Sequence changes in a minibinder against ribosome-binding factor A

The target is bacterial ribosome-binding factor A.

Target sequence: MASFRRIERANELLREIIGDFLVHRMSDPRLQFVTVTEVQLSPDFHYGKVYFTVLGGEQREKEALEALQSAEPIIREEINRSVHWRFIPRLTFIVDKRIEKAMGVLAILDQIAQNKLEGENEPLAREKPASKKVRRKSAK

Starting binder sequence: SIEEEIYRIIFYMVRTNAMMAKKEAKKKGDEELIKAVEEVFEEAKKADLKKLIEKLKEMVNLYIQALQ

Here is the predicted structure of the unmutated complex.
Amino acid sequence: MASFRRIERANELLREIIGDFLVHRMSDPRLQFVTVTEVQLSPDFHYGKVYFTVLGGEQREKEALEALQSAEPIIREEINRSVHWRFIPRLTFIVDKRIEKAMGVLAILDQIAQNKLEGENEPLAREKPASKKVRRKSAK
Amino acid sequence: SIEEEIYRIIFYMVRTNAMMAKKEAKKKGDEELIKAVEEVFEEAKKADLKKLIEKLKEMVNLYIQALQ
Repeated sequence: MASFRRIERANELLREIIGDFLVHRMSDPRLQFVTVTEVQLSPDFHYGKVYFTVLGGEQREKEALEALQSAEPIIREEINRSVHWRFIPRLTFIVDKRIEKAMGVLAILDQIAQNKLEGENEPLAREKPASKKVRRKSAK
Repeated sequence: SIEEEIYRIIFYMVRTNAMMAKKEAKKKGDEELIKAVEEVFEEAKKADLKKLIEKLKEMVNLYIQALQ
């Protein structure tokens, strides 16, 4: 059984390997624009969940899922070339709905903010924005 | 945090999708796709997450149509 830190590092490594493989080596058009967002390995490394998103609606999600499932053996071969683990996991591909859920929440929040601005009767100032946004350092 | 995860995922999507579409659009001279790619990059500068995703969806749809 692997430690929590080792599993987290392996998860990130696989996300990069699989994501780069799909971008650079895929010939199946259903796999174009697929983004791997997260990998969750079992502690024994025998199984992995690969979360992905693809733009273009539910039909494209279904097509990408089918293509990923068909490509699973080739993806496992790429992992095997990139890592030298005792086991290469079997992969289950799962559509990542976090962006869609976040967009729903953001749309509601934008509507609330729009109503607040209209109630405050905004002058013409708008500009600057330097943004008061989240002050995060870039992740490395 | 969930917000940091969402931004990270969006930057993965921009890196993956817009750069690939830009390369193919210039290779084929597809002006409509070139414009859609430019709109994604311009929108990425504005930190409007919802609008960035909408522009990305438009770009991907145009690319997939061009493949057909």

All structures and all effects on binding are computational predictions, not measurements.

Trial 1. The R8Y variant is predicted to engage the target less strongly than its parent, the starting design. Binder R8, in helix 1, only grazes target T37, yet with tyrosine there the complex cannot be modelled reliably. The aromatic ring may be hard to accommodate, although no dependable contacts are available to show this. The change is dropped.

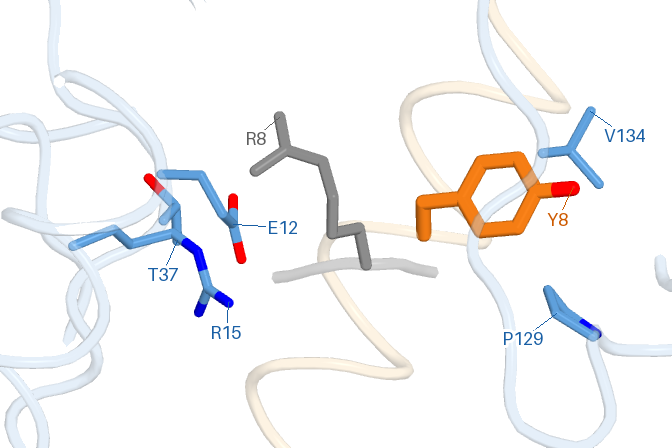
R8Y near target E12, R15 and T37, with the old side chain in gray, the new one in orange and target residues in blue. In every panel, a dashed line is a polar contact in that particular model; the text goes by what most predictions agree on, which may be fewer bonds.

Trial 2. The Y12H variant is predicted to lose affinity. Binder Y12, in helix 1, lies against target R15 and hydrogen-bonds to it, whereas the histidine variant has no well-defined binding mode. A smaller, more polar ring plausibly offers too little nonpolar surface to the aliphatic part of that arginine. The starting design remains the parent.

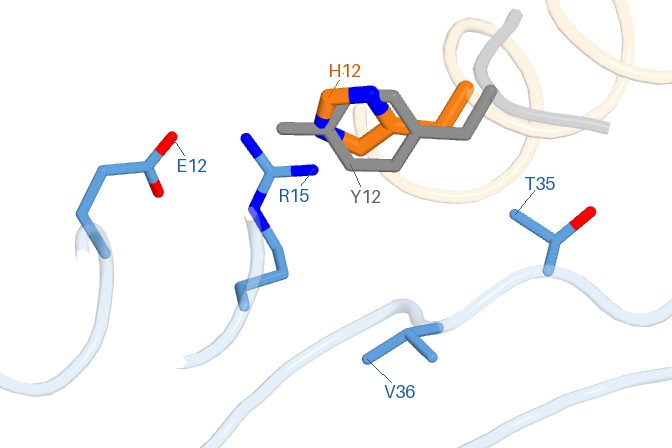
Y12H with target E12, R15, T35 and V36.

Trial 3. For Y12L+M20R, computed binding is stronger than that of the parent. Both changes lie in helix 1, and the binder shifts on the target. Binder L12 gives up the tyrosine's hydrogen bond but still rests against target R15 and now reaches T37. Binder R20 retains the methionine's contact with target V23 and adds Q32. Leucine may fit the strand surface better, and arginine may suit a mixed nonpolar and polar patch, but neither effect is isolated. Both changes are carried forward.

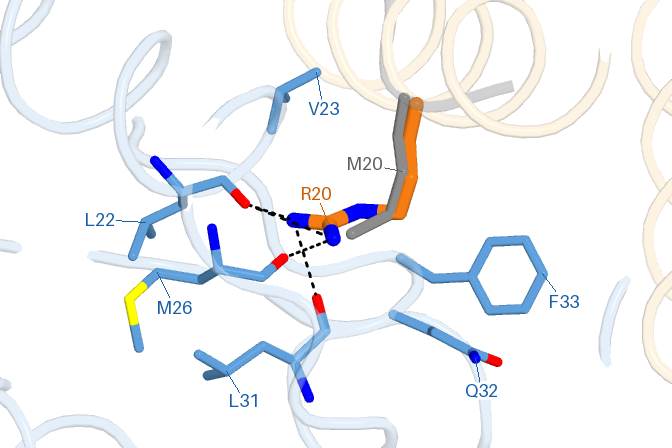
M20R with target L22, V23, L31, Q32 and F33, the old binder superimposed on the new pose.

Trial 4. The M19K variant is expected to engage the target about as strongly as the parent. In helix 1, binder M19 makes a nonpolar contact with target V23, while K19 instead forms a salt bridge with target D20. The new ion pair appears to do little more than offset the lost packing, and M19 is retained.

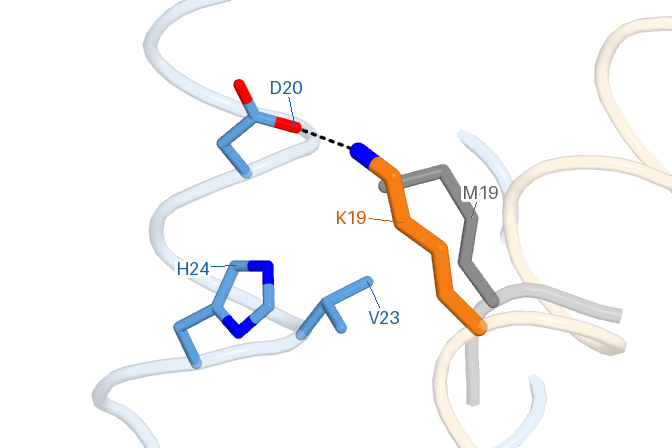
M19K with target D20, V23 and H24.

Trial 5. The K50I variant roughly keeps its predicted affinity. Binder K50, in helix 3, has no persistent target contact in this parent. Isoleucine meets the hydrophobic target residues M103 and L106, but binder L12 loses touch with target T37. The gain at one site may be cancelled by the loss at the other, and the parent is unchanged.

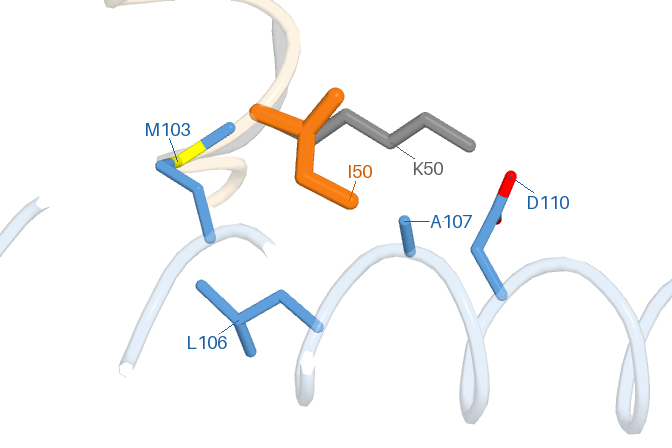
K50I with target M103, L106, A107 and D110, the old binder superimposed on the new pose.

Trial 6. For Y63L+Q68A, modelled binding is on par with that of the parent. Leucine at binder position 63, in helix 3, sits against target F33 as the tyrosine does, suggesting that this contact needs no aromatic partner. The binder's terminal residue 68 makes no lasting contact in either form. A new contact between binder I64 and target R60 brings no evident net benefit, and neither change is kept.

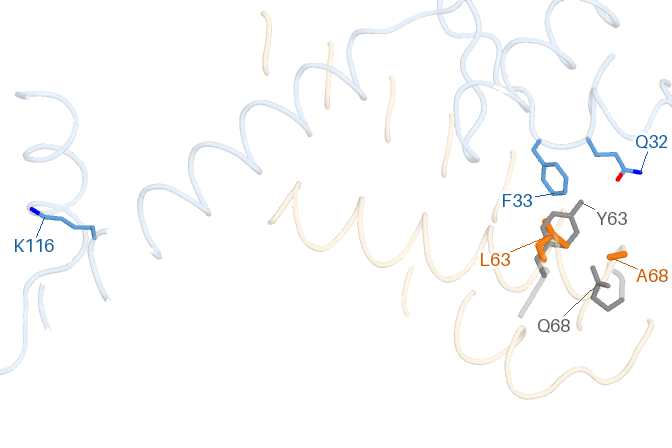
Y63L+Q68A with target Q32, F33 and K116.

Trial 7. The I9W variant is predicted to bind less strongly than the parent. Binder I9, in helix 1, nestles among target T37, R98 and I99. With tryptophan, the binder's placement becomes uncertain. The indole is probably too large for a site that accommodates isoleucine, and the change is discarded.

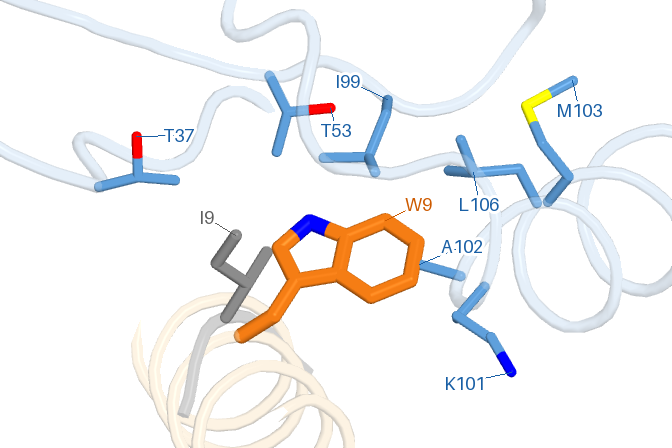
I9W with target T37, T53, I99 and A102, the variant superimposed on the earlier design's pose.

Trial 8. The I9Y variant loses affinity in the prediction. The packing of binder I9 against target T37, R98 and I99 again gives way to an unreliable model of the complex. Taken with the tryptophan result, this suggests that the site prefers a compact aliphatic side chain to an aromatic ring. I9 stays.

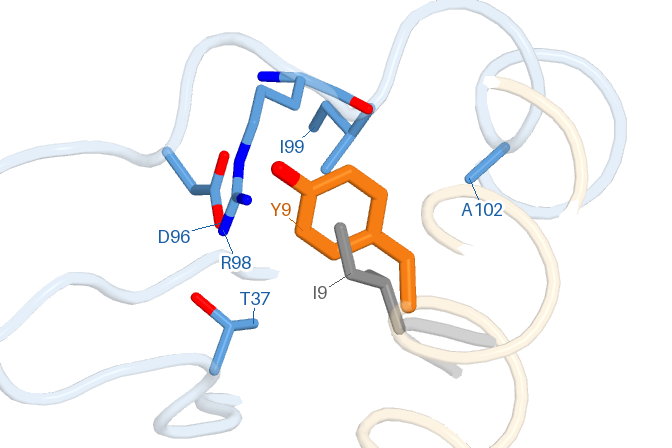
I9Y with target T37, D96, R98 and I99, the variant superimposed on the earlier design's pose.

Trial 9. For V37A, predicted binding is stronger than that of the parent. Binder position 37 lies in helix 2, where neither valine nor alanine makes a stable target contact. Elsewhere, binder Y63 gains a hydrogen bond to target Q32. The smaller side chain may let the binder's helices settle differently, an indirect effect that the contacts cannot confirm. This variant becomes the parent.

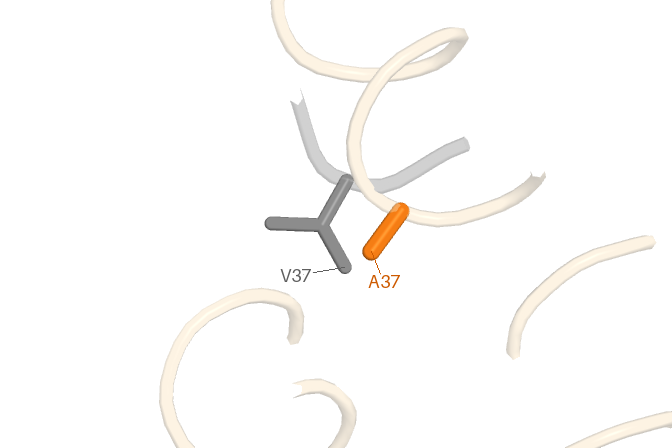
V37A, with no target residue near enough to be drawn.

Trial 10. The R8D variant is computed to engage the target about as strongly as the parent. Binder R8 now hydrogen-bonds to the backbone of target T37, but also sits near the positive charge of target R98. Aspartate has no consistent partner. The binder shifts, its L67 reaching target Q32 and its I9 leaving target T37. Relief of charge repulsion may balance the lost interactions, and R8 is retained.

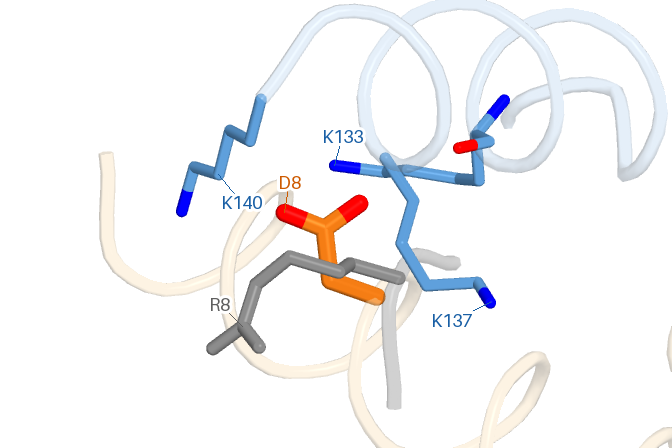
R8D with target K133, K137 and K140, the old binder superimposed on the new pose.

Trial 11. The R20Y variant is expected to lose affinity. Binder R20 lies along target V23 and Q32 and hydrogen-bonds to the backbone of V34. Tyrosine keeps that packing, extends it to target L22 and F33, and bonds instead to the backbones of L22 and L31. Broader contact thus does not ensure a better result. The V34 bond or arginine's charge and flexibility may matter more, and R20 stays.

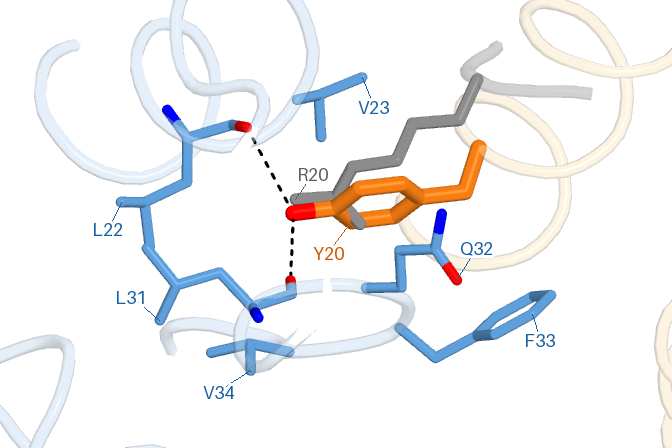
R20Y with target L22, V23, L31, Q32, F33 and V34.

Trial 12. For E39K, computed binding is far stronger than that of the parent. Binder position 39, in helix 2, has no sustained target contact before or after the charge reversal. Elsewhere, binder R8 gains a salt bridge with target E12, binder M19 meets target D20, and binder I6 moves from target A102 to K101. Binder Y63 loses a hydrogen bond to target Q32. Altered electrostatics within the binder may adjust how helix 1 is presented, but the contacts do not readily explain so large an effect. E39K is carried forward.

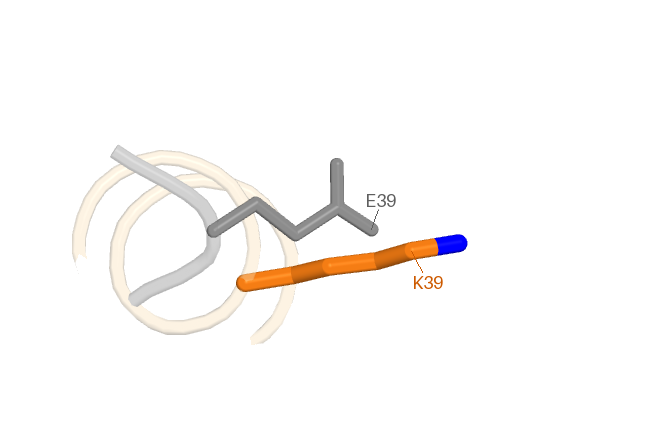
E39K, the old binder superimposed on the new pose, with no target residue near enough to be drawn.

Trial 13. The E58M variant is predicted to bind about as strongly as the parent. Neither glutamate nor methionine at this helix 3 position holds a contact with the target, so the added hydrophobic surface presumably goes unused. The change is not adopted.

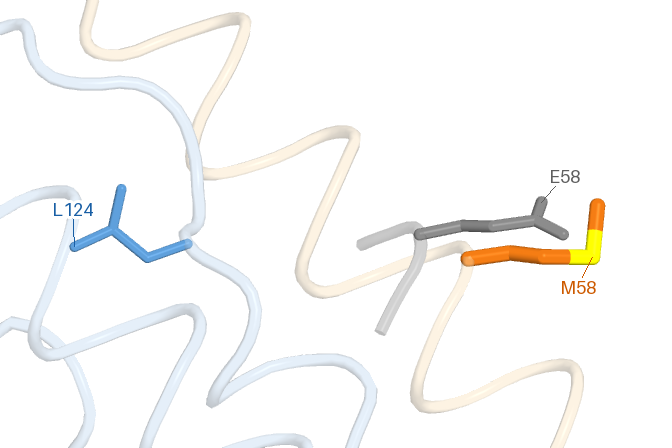
E58M with target L124.

Trial 14. The E3Y variant approximately keeps its modelled affinity. Binder position 3, near the start of helix 1, finds no regular partner with either side chain. Farther along the helix, binder K23 loses its packing against target H24 at little apparent cost. The parent is unchanged.

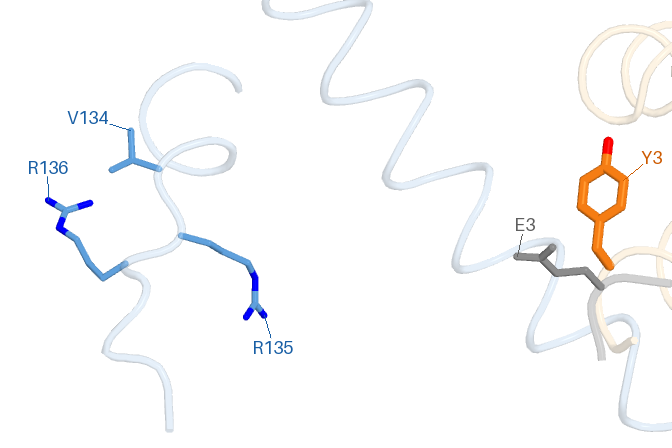
E3Y with target V134, R135 and R136.

Trial 15. For S1Y+I9Q, predicted binding is far weaker than that of the parent. The binder's N-terminal residue makes no stable contact in either form. Binder Q9 still touches target T37 and I99 and adds a hydrogen bond to D96, but no longer packs against R98. Binder R8 loses its salt bridge with target E12, binder I6 and I53 part from target K101 and V105 respectively, and binder E5 approaches the like-charged target E38. A polar amide in a site suited to isoleucine is a plausible cause, although S1Y cannot be excluded. Both changes are dropped.

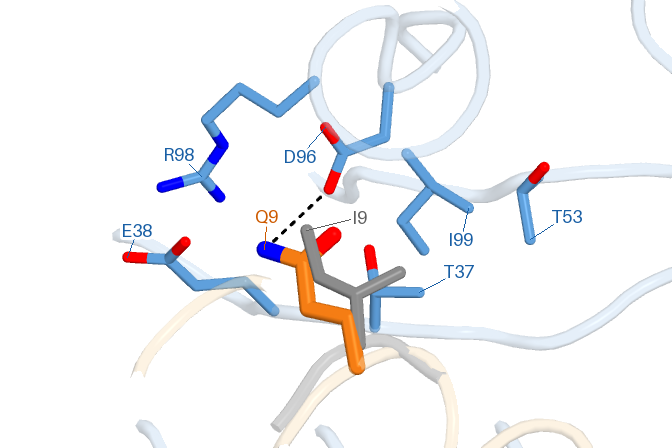
I9Q with target T37, E38, D96, R98 and I99.

Trial 16. The T16G+K23Y variant is predicted to engage the target far less strongly than the parent. In helix 1, binder T16 rests on target T35, whereas G16 only brushes target V23. Binder Y23 preserves the lysine's contact with target H24 but lacks its hydrogen bond to the backbone of target V23. The binder shifts: its I6 moves from target K101 to A102, its I53 moves from target V105 to L106, and its L56 leaves target L109. Glycine may leave a gap and destabilize the helix, and the missing hydrogen bond may add to the cost, but the contributions cannot be separated. Neither change is kept.

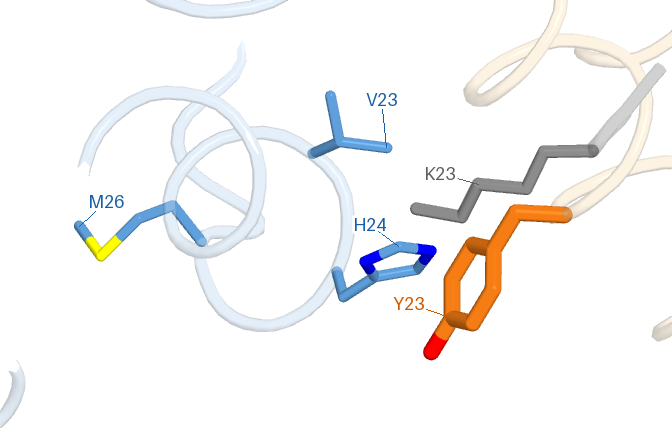
K23Y with target V23, H24 and M26.

The best design overall comes from trial 12 and carries Y12L+M20R+V37A+E39K. It is predicted to bind far more strongly than the starting design, and its interface is modelled with confidence.

Final binder sequence: SIEEEIYRIIFLMVRTNAMRAKKEAKKKGDEELIKAAEKVFEEAKKADLKKLIEKLKEMVNLYIQALQ

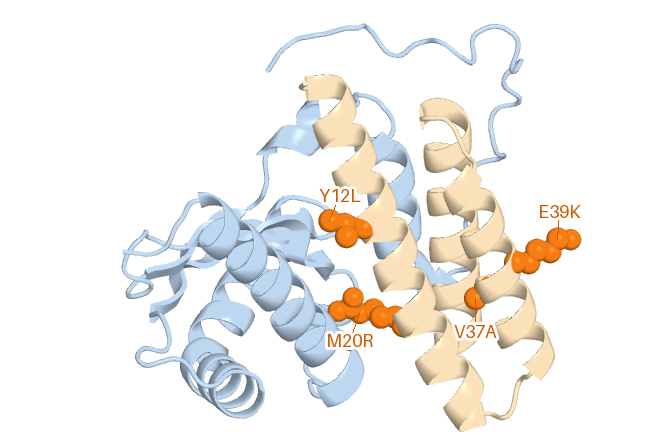
The whole final complex, with the target in pale blue, the binder in pale orange and the side chains that differ from the start as orange spheres.

The predictions favor a binder that lays helix 1 across target T35 and T37 and the neighboring helices. Binder position 9 is best served by isoleucine, against target T37, R98 and I99. Leucine at binder position 12 and arginine at 20 are favored as a pair, the leucine covering target R15 and T37 and the arginine bonding to the target backbone at L31, Q32 and V34. Binder T16 and K23 are worth preserving together, while position 19 accepts methionine or lysine. Binder R8 pairs with target E12, although aspartate is tolerated in an earlier parent. Helix 3 supplies a largely hydrophobic face, with binder I53, L56, V60, Y63 and I64 covering target F33, L55, V105, L109 and I112.

The predictions disfavor tyrosine at binder positions 8 and 20, large aromatic rings at 9, histidine at 12, and the combinations S1Y+I9Q and T16G+K23Y. Extra hydrophobic surface at binder positions 3, 50 and 58 brings no computed advantage. In helix 2, however, A37 and K39 each improve predicted binding without a stable target contact of their own.